Scientist: The target is the RRM domain of human negative elongation factor E: NTLYVYGEDMTPTLLRGAFSPFGNIIDLSMDPPRNCAFVTYEKMESADQAVAELNGTQVESVQLKVNIARK

The starting antibody Fv, numbered sequentially along each chain, is: VH: EVQLLQSGAELVRPGALVKLSCKASGFTITDYAIHWVKQRPEQGLEWFGWIDPLYDFTIYDPKFQGKASITADTSSNTAYLQLSSLTSEDTAVYYCAGKDFDKKALVYWGQGTSVTVSS VL: DVLMTQTPLSLPVSLGDQASISCRSSQSLVSPSGEQRLEWYLQKPGQSPKLLIYKVSNRFSGVPDRFSGSGSGTDFTLKISRVEAEDLGVYYCFQDFFGPPTFGGGTKLEIK

Structure prediction before any mutation:
């Protein structure tokens, strides 16, 4: 139920705004040098919905790539 | 010595599958993003995908989705490119390159692997 | 996709001449942070490409100071103040911020 999110110049505010509509976020961590972040939802279905709705979309000038994290 | 060493030339038939390797020496592959670049005979460079081996995350040029599969094995310090359903359009030299996360540029290049698709 | 157009396609020079290679992008390369990621690579005959310039104007380690990069927005230039024989090859510009990373078509530097 953790997502890997890739996007250039992402901010915590952008991530919370874009990902909050799909469910309760219990953890958010960023690796800015790698232009990536990890968003963990309380529920797995929230993660699945977020991937479906956000992968390949542009949010506030940031093109997002979103997948279920493998690590 | 820092290098990316790619596997040897491949002569294959149409419809075949080939898997190319790109082994890092002198650095840990998880410290870089590994990019793959295609160069057809007498033509320019074409980027088609990359992998972040630390997070096992890949991005492909949509034109290569389904054609290319990029993976990495951190225990062997090696990235791989698998090309499927080969046609004459896939005849090219394939380069791997390491992207520095600071400079955000391709600072290391492998020597390239020639793939020839011949009927 | 961002189209990268290089001119000229072929640039014949005499040794010691100044050479100038242009790269124009189909859209501005200025990111939201103001950074521009435009790179130059040289592919010498029979070799793999090598990084010359990153982030528009920064010379990579070991690159002679006769190479300089400049430009902004959609217009970028690589200059070689005094061409030497080891500078022969094909020069490519490259962007990797907007959409899929894309190379320019290349400029072949050759001796008259």
């Amino acid at each position: 139920n953790t997502l890997y999110v890739y996007g250039e110049d992402m901010t915590p505010t952008l991530l919370r705004g874009a990902f909050s509509p799909f469910g309760n976020i219990i953890d958010l961590s960023m690796d800015p040098p790698r232009n990536c972040a990890f968003v963990t939802y309380e529920k797995m279905e929230s993660a699945d919905q977020a991937v479906a709705e956000l992968n390949g979309t542009q949010v506030e000038s940031v093109q997002l790539k979103v997948n279920i994290a493998r690590k | 010595e820092v290098q990316l060493l790619q596997s040897g030339a491949e002569l294959v038939r149409p419809g075949a599958l080939v898997k190319l390797s790109c082994k890092a020496s002198g650095f840990t592959i998880t410290d870089y993003a590994i990019h793959w670049v295609k160069q057809r005979p007498e033509q320019g460079l074409e980027w088609f995908g990359w992998i972040d081996p630390l997070y096992d995350f890949t991005i492909y040029d949509p034109k290569f989705q389904g054609k290319a599969s990029i993976t990495a094995d951190t225990s062997s310090n090696t990235a791989y490119l698998q090309l499927s359903s080969l046609t004459s359009e896939d005849t090219a030299v394939y380069y791997c390159a390491g992207k520095d996360f600071d400079k955000k540029a391709l600072v290391y290049w492998g020597q390239g692997t020639s793939v020839t698709v011949s009927s | 996709d961002v189209l990268m157009t290089q001119t000229p396609l072929s640039l014949p020079v005499s040794l010691g001449d100044q050479a100038s290679i242009s790269c124009r992008s189909s859209q501005s390369l200025v990111s939201p942070s103001g950074e521009q990621r435009l790179e130059w690579y040289l592919q010498k005959p029979g070799q793999s490409p090598k990084l010359l310039i990153y982030k528009v104007s920064n010379r990579f380690s070991g690159v002679p100071d006769r190479f300089s990069g400049s430009g902004s927005g959609t217009d970028f230039t690589l200059k070689i103040s005094r061409v030497e024989a080891e500078d022969l090859g094909v020069y490519y510009c490259f962007q990797d911020f907007f959409g899929p990373p894309t190379f320019g078509g290349g400029t072949k530097l050759e001796i008259k």

Every structure and binding effect we discuss is predicted rather than measured.

Would L:P32K/L:F98W help or hurt the interaction with the target?

Colleague: Help, by prediction, so this becomes the current lead. In CDR-L1, proline only grazed target D9 and S61, whereas lysine rests against D9 and hydrogen-bonds with it and the E60 backbone, plausibly suiting this acidic patch. L:W98 brushes target Q58, S61 and Q63, where phenylalanine had no steady contact. Either mutation could be responsible.

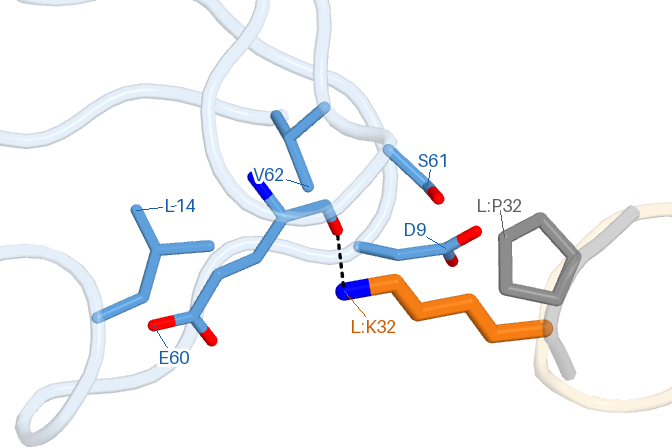
L:P32K near target D9, E60 and S61, with the old side chain gray, the new one orange and target residues blue. In every panel, a dashed line is a polar contact in that particular model; the description keeps to bonds found in a majority of the models.

Scientist: Does H:D31S/H:F57Y/L:R37P help or hurt?

Colleague: It hurts in the model. H:Y57 trades contact with target Y6 for a hydrogen bond to N67, and H:S31 remains peripheral. L:P37 forfeits the salt bridge to target E8, a likely cost.

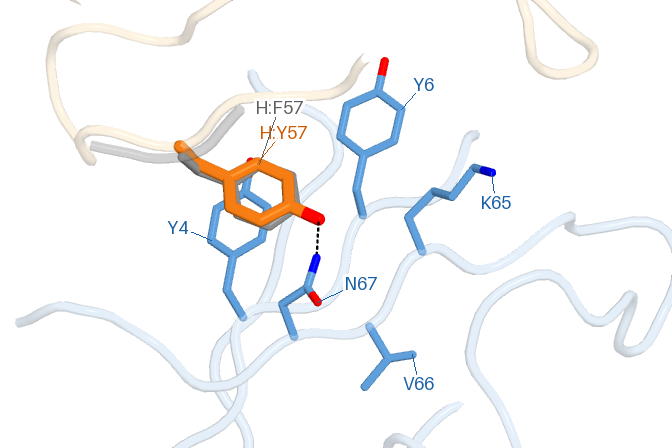
H:F57Y near target Y4, Y6 and N67.

Scientist: Is binding impaired by H:D31F/H:L54R?

Colleague: Yes, severely, the predictions say. H:F31 only skims target R34, as aspartate did. In CDR-H2, H:R54 keeps leucine's contact with R34 but brings like charges together, which may contribute.

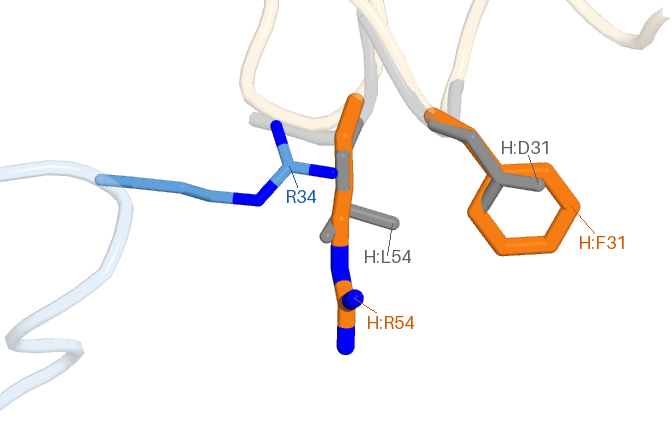
H:L54R and H:D31F beside target R34.

Scientist: Does binding rise after H:L54I?

Colleague: No, predicted binding falls sharply. Both isomers lie against target R34, so the contacts don't explain it.

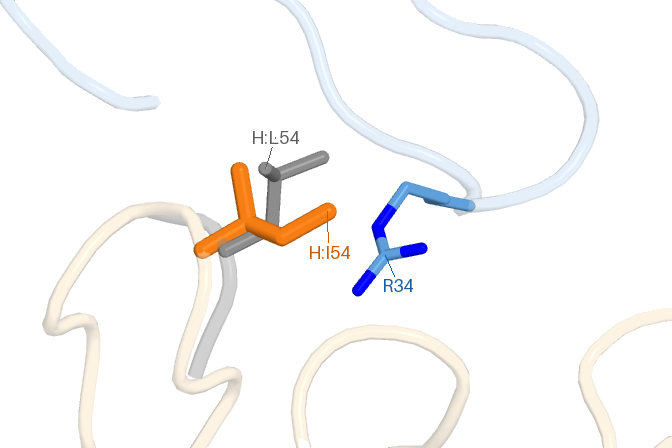
H:L54I beside target R34.

Scientist: Would H:L54I/L:D96E help or hurt?

Colleague: Hurt, as computed, though less than H:L54I alone. The isoleucine adds a backbone hydrogen bond to target K71, while H:Y55 stops leaning on target D31. Either acid at L:96 hardly reaches target E8.

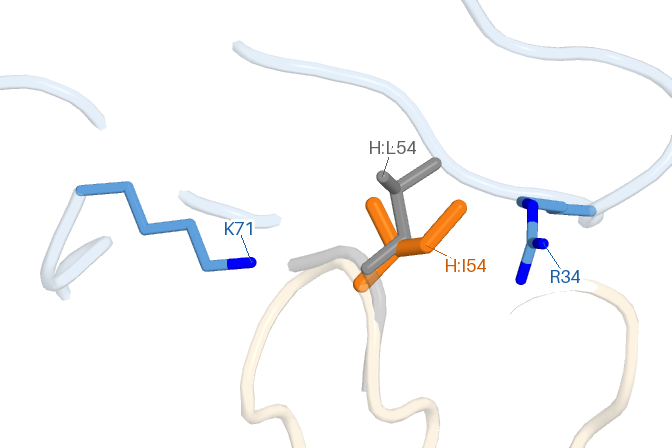
H:L54I with target R34 and K71.

Scientist: Does H:A33I/H:L54K help or hurt?

Colleague: It's predicted to help, and becomes the current lead. H:I33 just reaches target R34, where alanine had no steady partner. H:K54 sits against R34 despite their like charges and forms a salt bridge with target D31. That bridge, which arginine lacked, may offset the repulsion, though neither mutation appears alone.

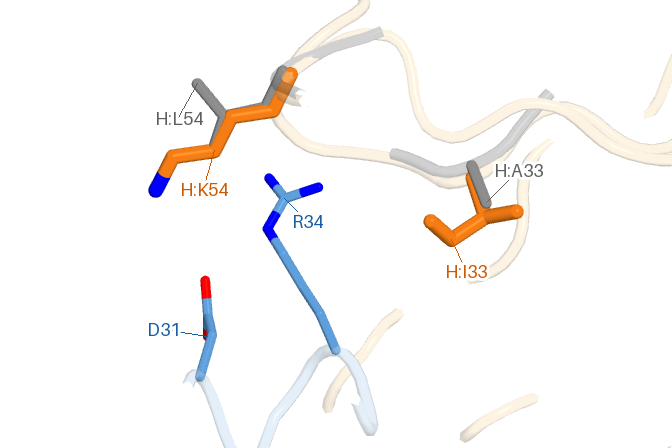
H:L54K and H:A33I with target D31 and R34.

Scientist: Is binding impaired by H:K99Y?

Colleague: Yes, the modelled loss is large. This CDR-H3 position exchanges a faint contact with target Y6 for one with N35, and H:Y55 loses contact with target R34. Perhaps the ring fits poorly in these surroundings.

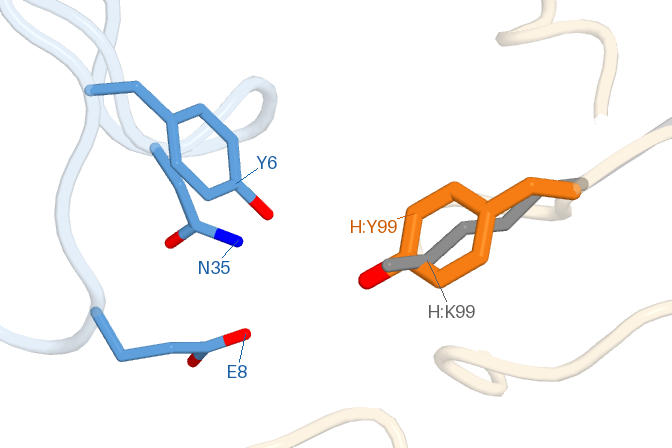
H:K99Y near target Y6, E8 and N35.

Scientist: Does binding rise after H:F57V/H:T58S/H:K99Y?

Colleague: Yes, it's expected to rise, and this is now the current lead. H:Y99 hydrogen-bonds to target Y6, H:V57 keeps phenylalanine's contact with Y4, and the H:S58 backbone gains a bond to N67. H:W50 settles against target Y4 and K65, and H:D52 bonds to Y4, although H:Y55 and L:K32 shed some contacts. Since H:K99Y alone scored poorly, I infer that the smaller CDR-H2 residues permit a fit that accommodates the tyrosine.

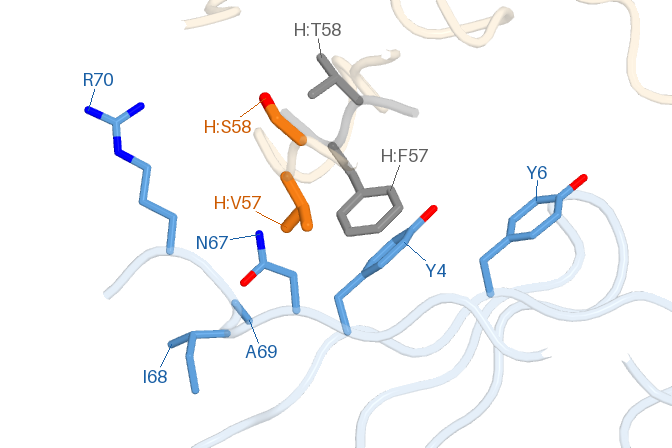
H:F57V and H:T58S near target Y4, N67 and A69.

Scientist: Would H:S58Y help or hurt?

Colleague: Hurt considerably, by prediction. The backbone bond to target N67 survives, so the contacts give no reason. Bulk may be unwelcome here.

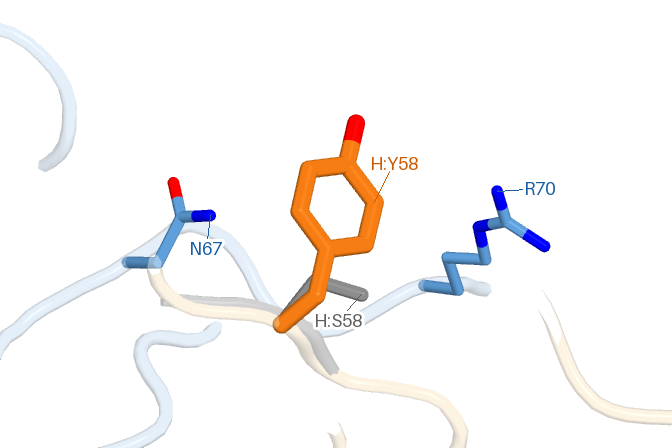
H:S58Y near target N67 and R70.

Scientist: Does H:D31I/H:Y55I help or hurt?

Colleague: It hurts greatly in the model, which can't place the antibody reliably. H:D31 was marginal, but H:Y55 lay against target Y4, C36 and F38 and hydrogen-bonded to target D31. Losing its ring and hydroxyl is the likelier cause.

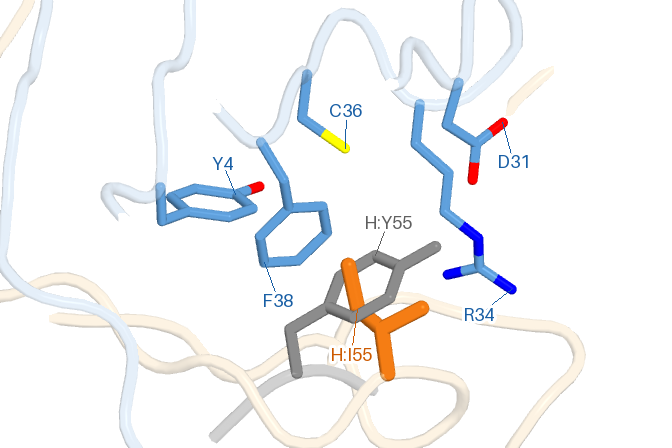
H:Y55I near target Y4, D31, C36 and F38.

Scientist: Is binding impaired by H:I33T/L:G99R?

Colleague: Yes, predicted binding weakens. L:R99 keeps glycine's backbone bond to target Q63 and adds contacts with Q63 and Y6. However, H:T33 loses isoleucine's contact with Y6, and the recent gains at H:W50 and the H:D52 hydrogen bond disappear, apparently outweighing the additions.

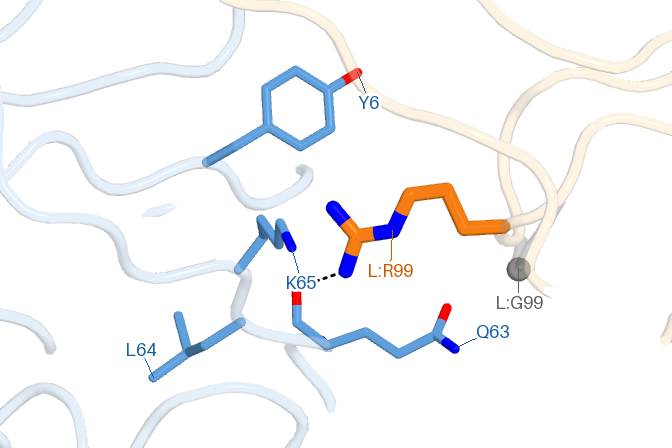
L:G99R near target Y6, Q63 and K65, with the old binder laid onto the new pose.

Scientist: Does binding rise after H:V57F/L:K32L?

Colleague: No, it falls steeply, as computed. L:L32 still covers target D9 and S61, but without a charge to complement D9. H:F57 reaches N67 as well as Y4, while H:W50 loses Y4 and K65, suggesting that the larger ring disturbs the fit.

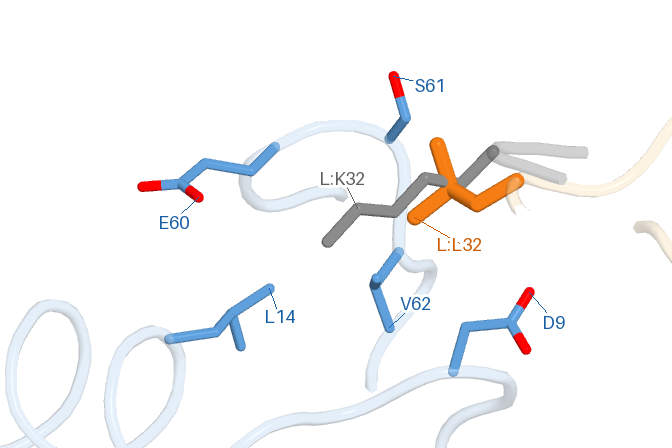
L:K32L near target D9, E60 and S61.

Scientist: Would H:Y32S/H:Y55D help or hurt?

Colleague: Hurt badly, the predictions say, and again no dependable binding arrangement emerges. H:Y32 only grazed target R34. Aspartate at H:55 would strip the ring from a largely nonpolar patch and put an acid near target D31, so I suspect that mutation.

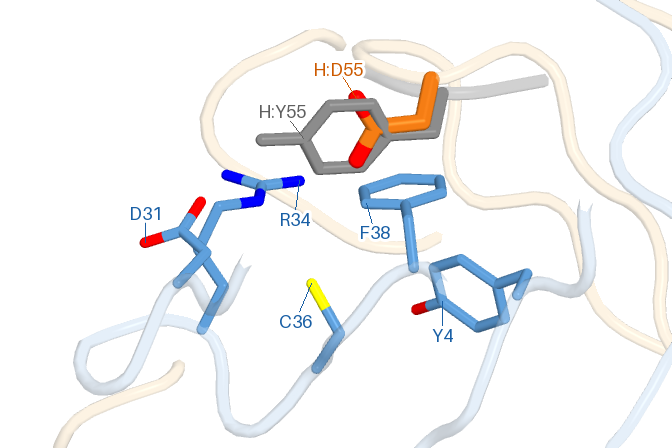
H:Y55D near target Y4, D31, C36 and F38.

Scientist: Does H:D31N/L:F97Y help or hurt?

Colleague: Neither, in the model, so the current lead stays. H:N31 remains at the fringe of target R34. Phenylalanine at L:97 only brushed target Q63 and K65, while tyrosine meets E8 and bonds to the S61 backbone, with no evident net benefit.

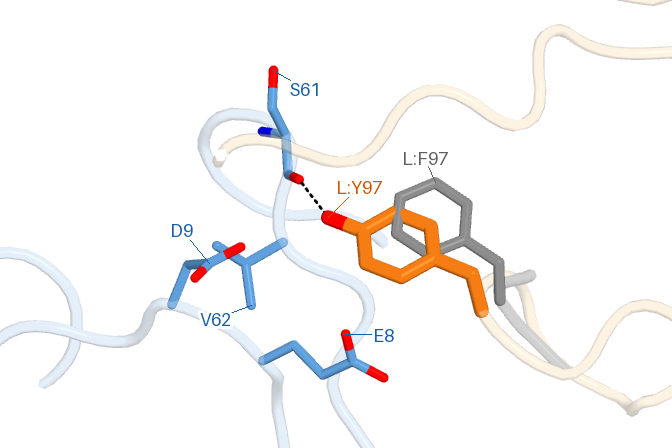
L:F97Y near target E8, D9 and S61.

Scientist: Is binding impaired by L:F97L?

Colleague: Not at all; it's predicted to be enhanced, making this the current lead. Leucine makes only glancing contact with target E8 and Q63, so no new interaction explains the gain. A smaller residue might let CDR-L3 sit more comfortably.

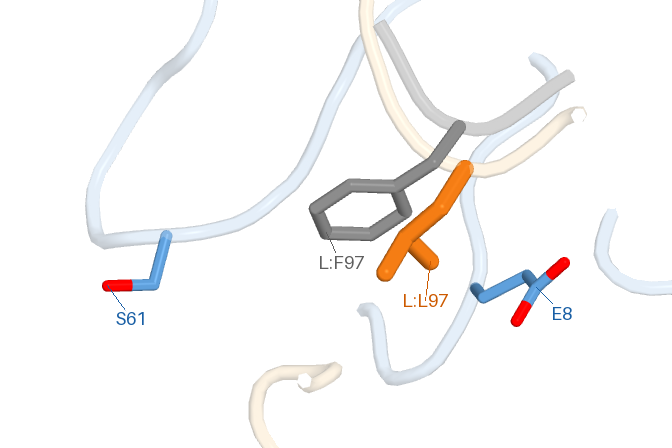
L:F97L near target E8 and S61.

Scientist: Does binding rise after H:Y99L/H:F101L?

Colleague: No, modelled binding falls. H:L101 still lies against target R34, but H:L99 cannot make the hydrogen bond to Y6. Contacts from H:I33, H:W50 and H:D52 also go, while H:Y55 regains some. The tyrosine may help hold that network together.

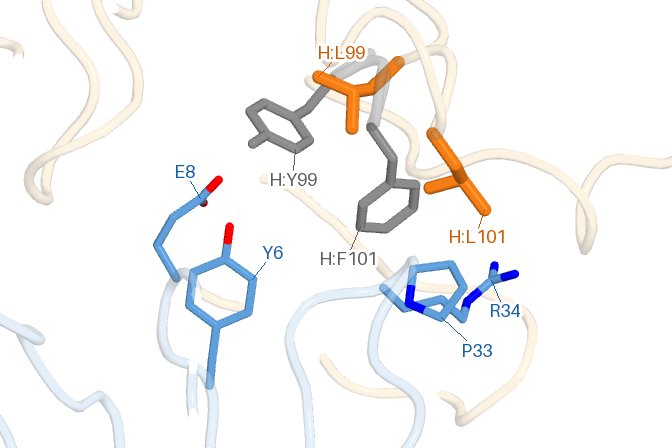
H:F101L and H:Y99L near target Y6, P33 and R34.

Scientist: Would L:K32L/L:W98H help or hurt?

Colleague: Hurt, by prediction. L:L32 keeps target D9 but loses S61. Tryptophan had spread across target Q58, S61 and Q63, whereas the smaller histidine only skims the glutamines. The L:G99 backbone bond to target K65 also goes.

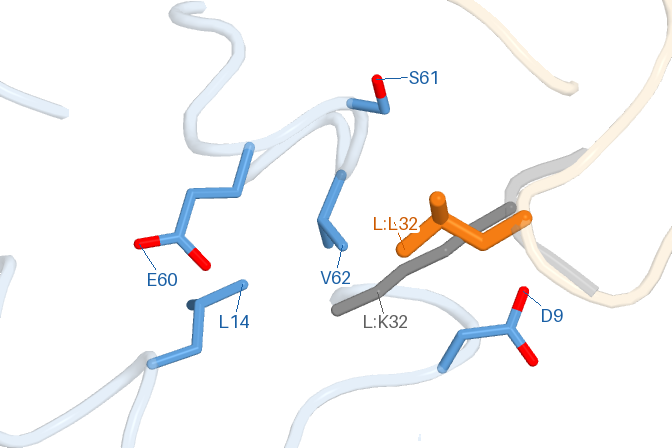
L:K32L near target D9, E60 and S61.

Scientist: Does H:Y99I/L:L97H/L:W98Y help or hurt?

Colleague: The computed effect is very harmful. H:I99 loses the bond to target Y6, L:Y98 covers less than tryptophan, and L:H97 scarcely reaches Q63. L:K32 leaves target D9 and S61, and a new salt bridge from L:D96 to target K65 evidently doesn't compensate.

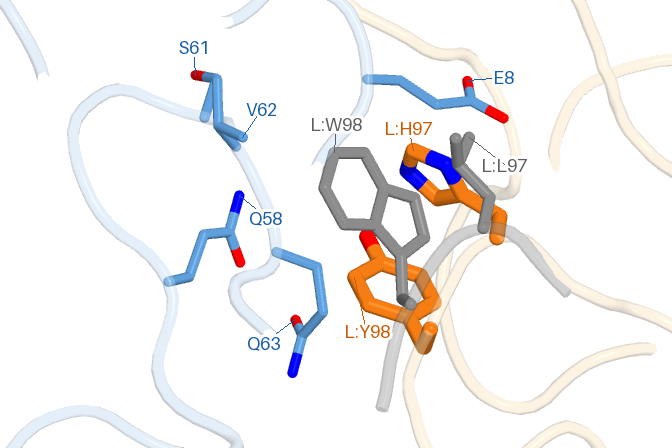
L:W98Y and L:L97H near target E8, Q58, S61 and Q63.

Scientist: Which design ranks best overall?

Colleague: The one carrying H:A33I/H:L54K/H:F57V/H:T58S/H:K99Y and L:P32K/L:F97L/L:F98W. It has a confidently modelled interface and is predicted to bind far better than the start. Its sequence is: VH: EVQLLQSGAELVRPGALVKLSCKASGFTITDYIIHWVKQRPEQGLEWFGWIDPKYDVSIYDPKFQGKASITADTSSNTAYLQLSSLTSEDTAVYYCAGYDFDKKALVYWGQGTSVTVSS VL: DVLMTQTPLSLPVSLGDQASISCRSSQSLVSKSGEQRLEWYLQKPGQSPKLLIYKVSNRFSGVPDRFSGSGSGTDFTLKISRVEAEDLGVYYCFQDLWGPPTFGGGTKLEIK

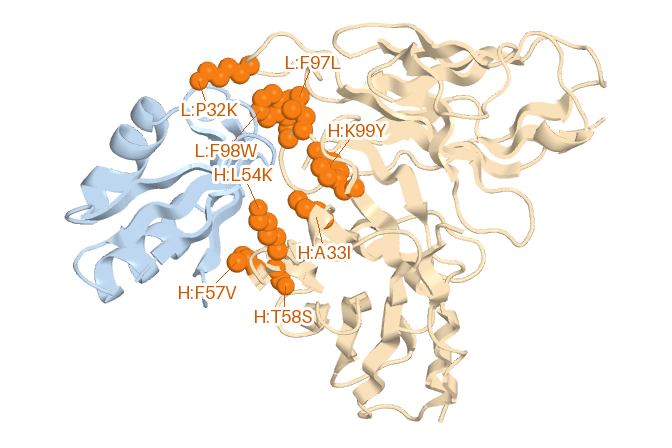
The final complex, with the target pale blue, the binder pale orange and side chains that differ from the start as orange spheres.

Scientist: What does this target want from a binder?

Colleague: The predictions favor covering the target's exposed strand residues, especially Y4, Y6 and F38, with H:W50, H:Y55 and hydrophobic H:I33. They favor small residues at H:57 and H:58 together with H:Y99, whose hydroxyl reaches target Y6.

Around that core, the preferred design pairs opposite charges: H:D52 with target R34, H:K54 with target D31, L:R37 and H:K104 with target E8, and L:K32 near target D9. It also has a broad ring at L:98 across target Q58, S61 and Q63, with leucine next door at L:97.

The predictions argue against replacing H:Y55, putting isoleucine at H:54 or tyrosine at H:58, shrinking L:W98, or introducing H:Y99 alone. Many of these preferences rest on combined mutations, so they apply most safely as a set.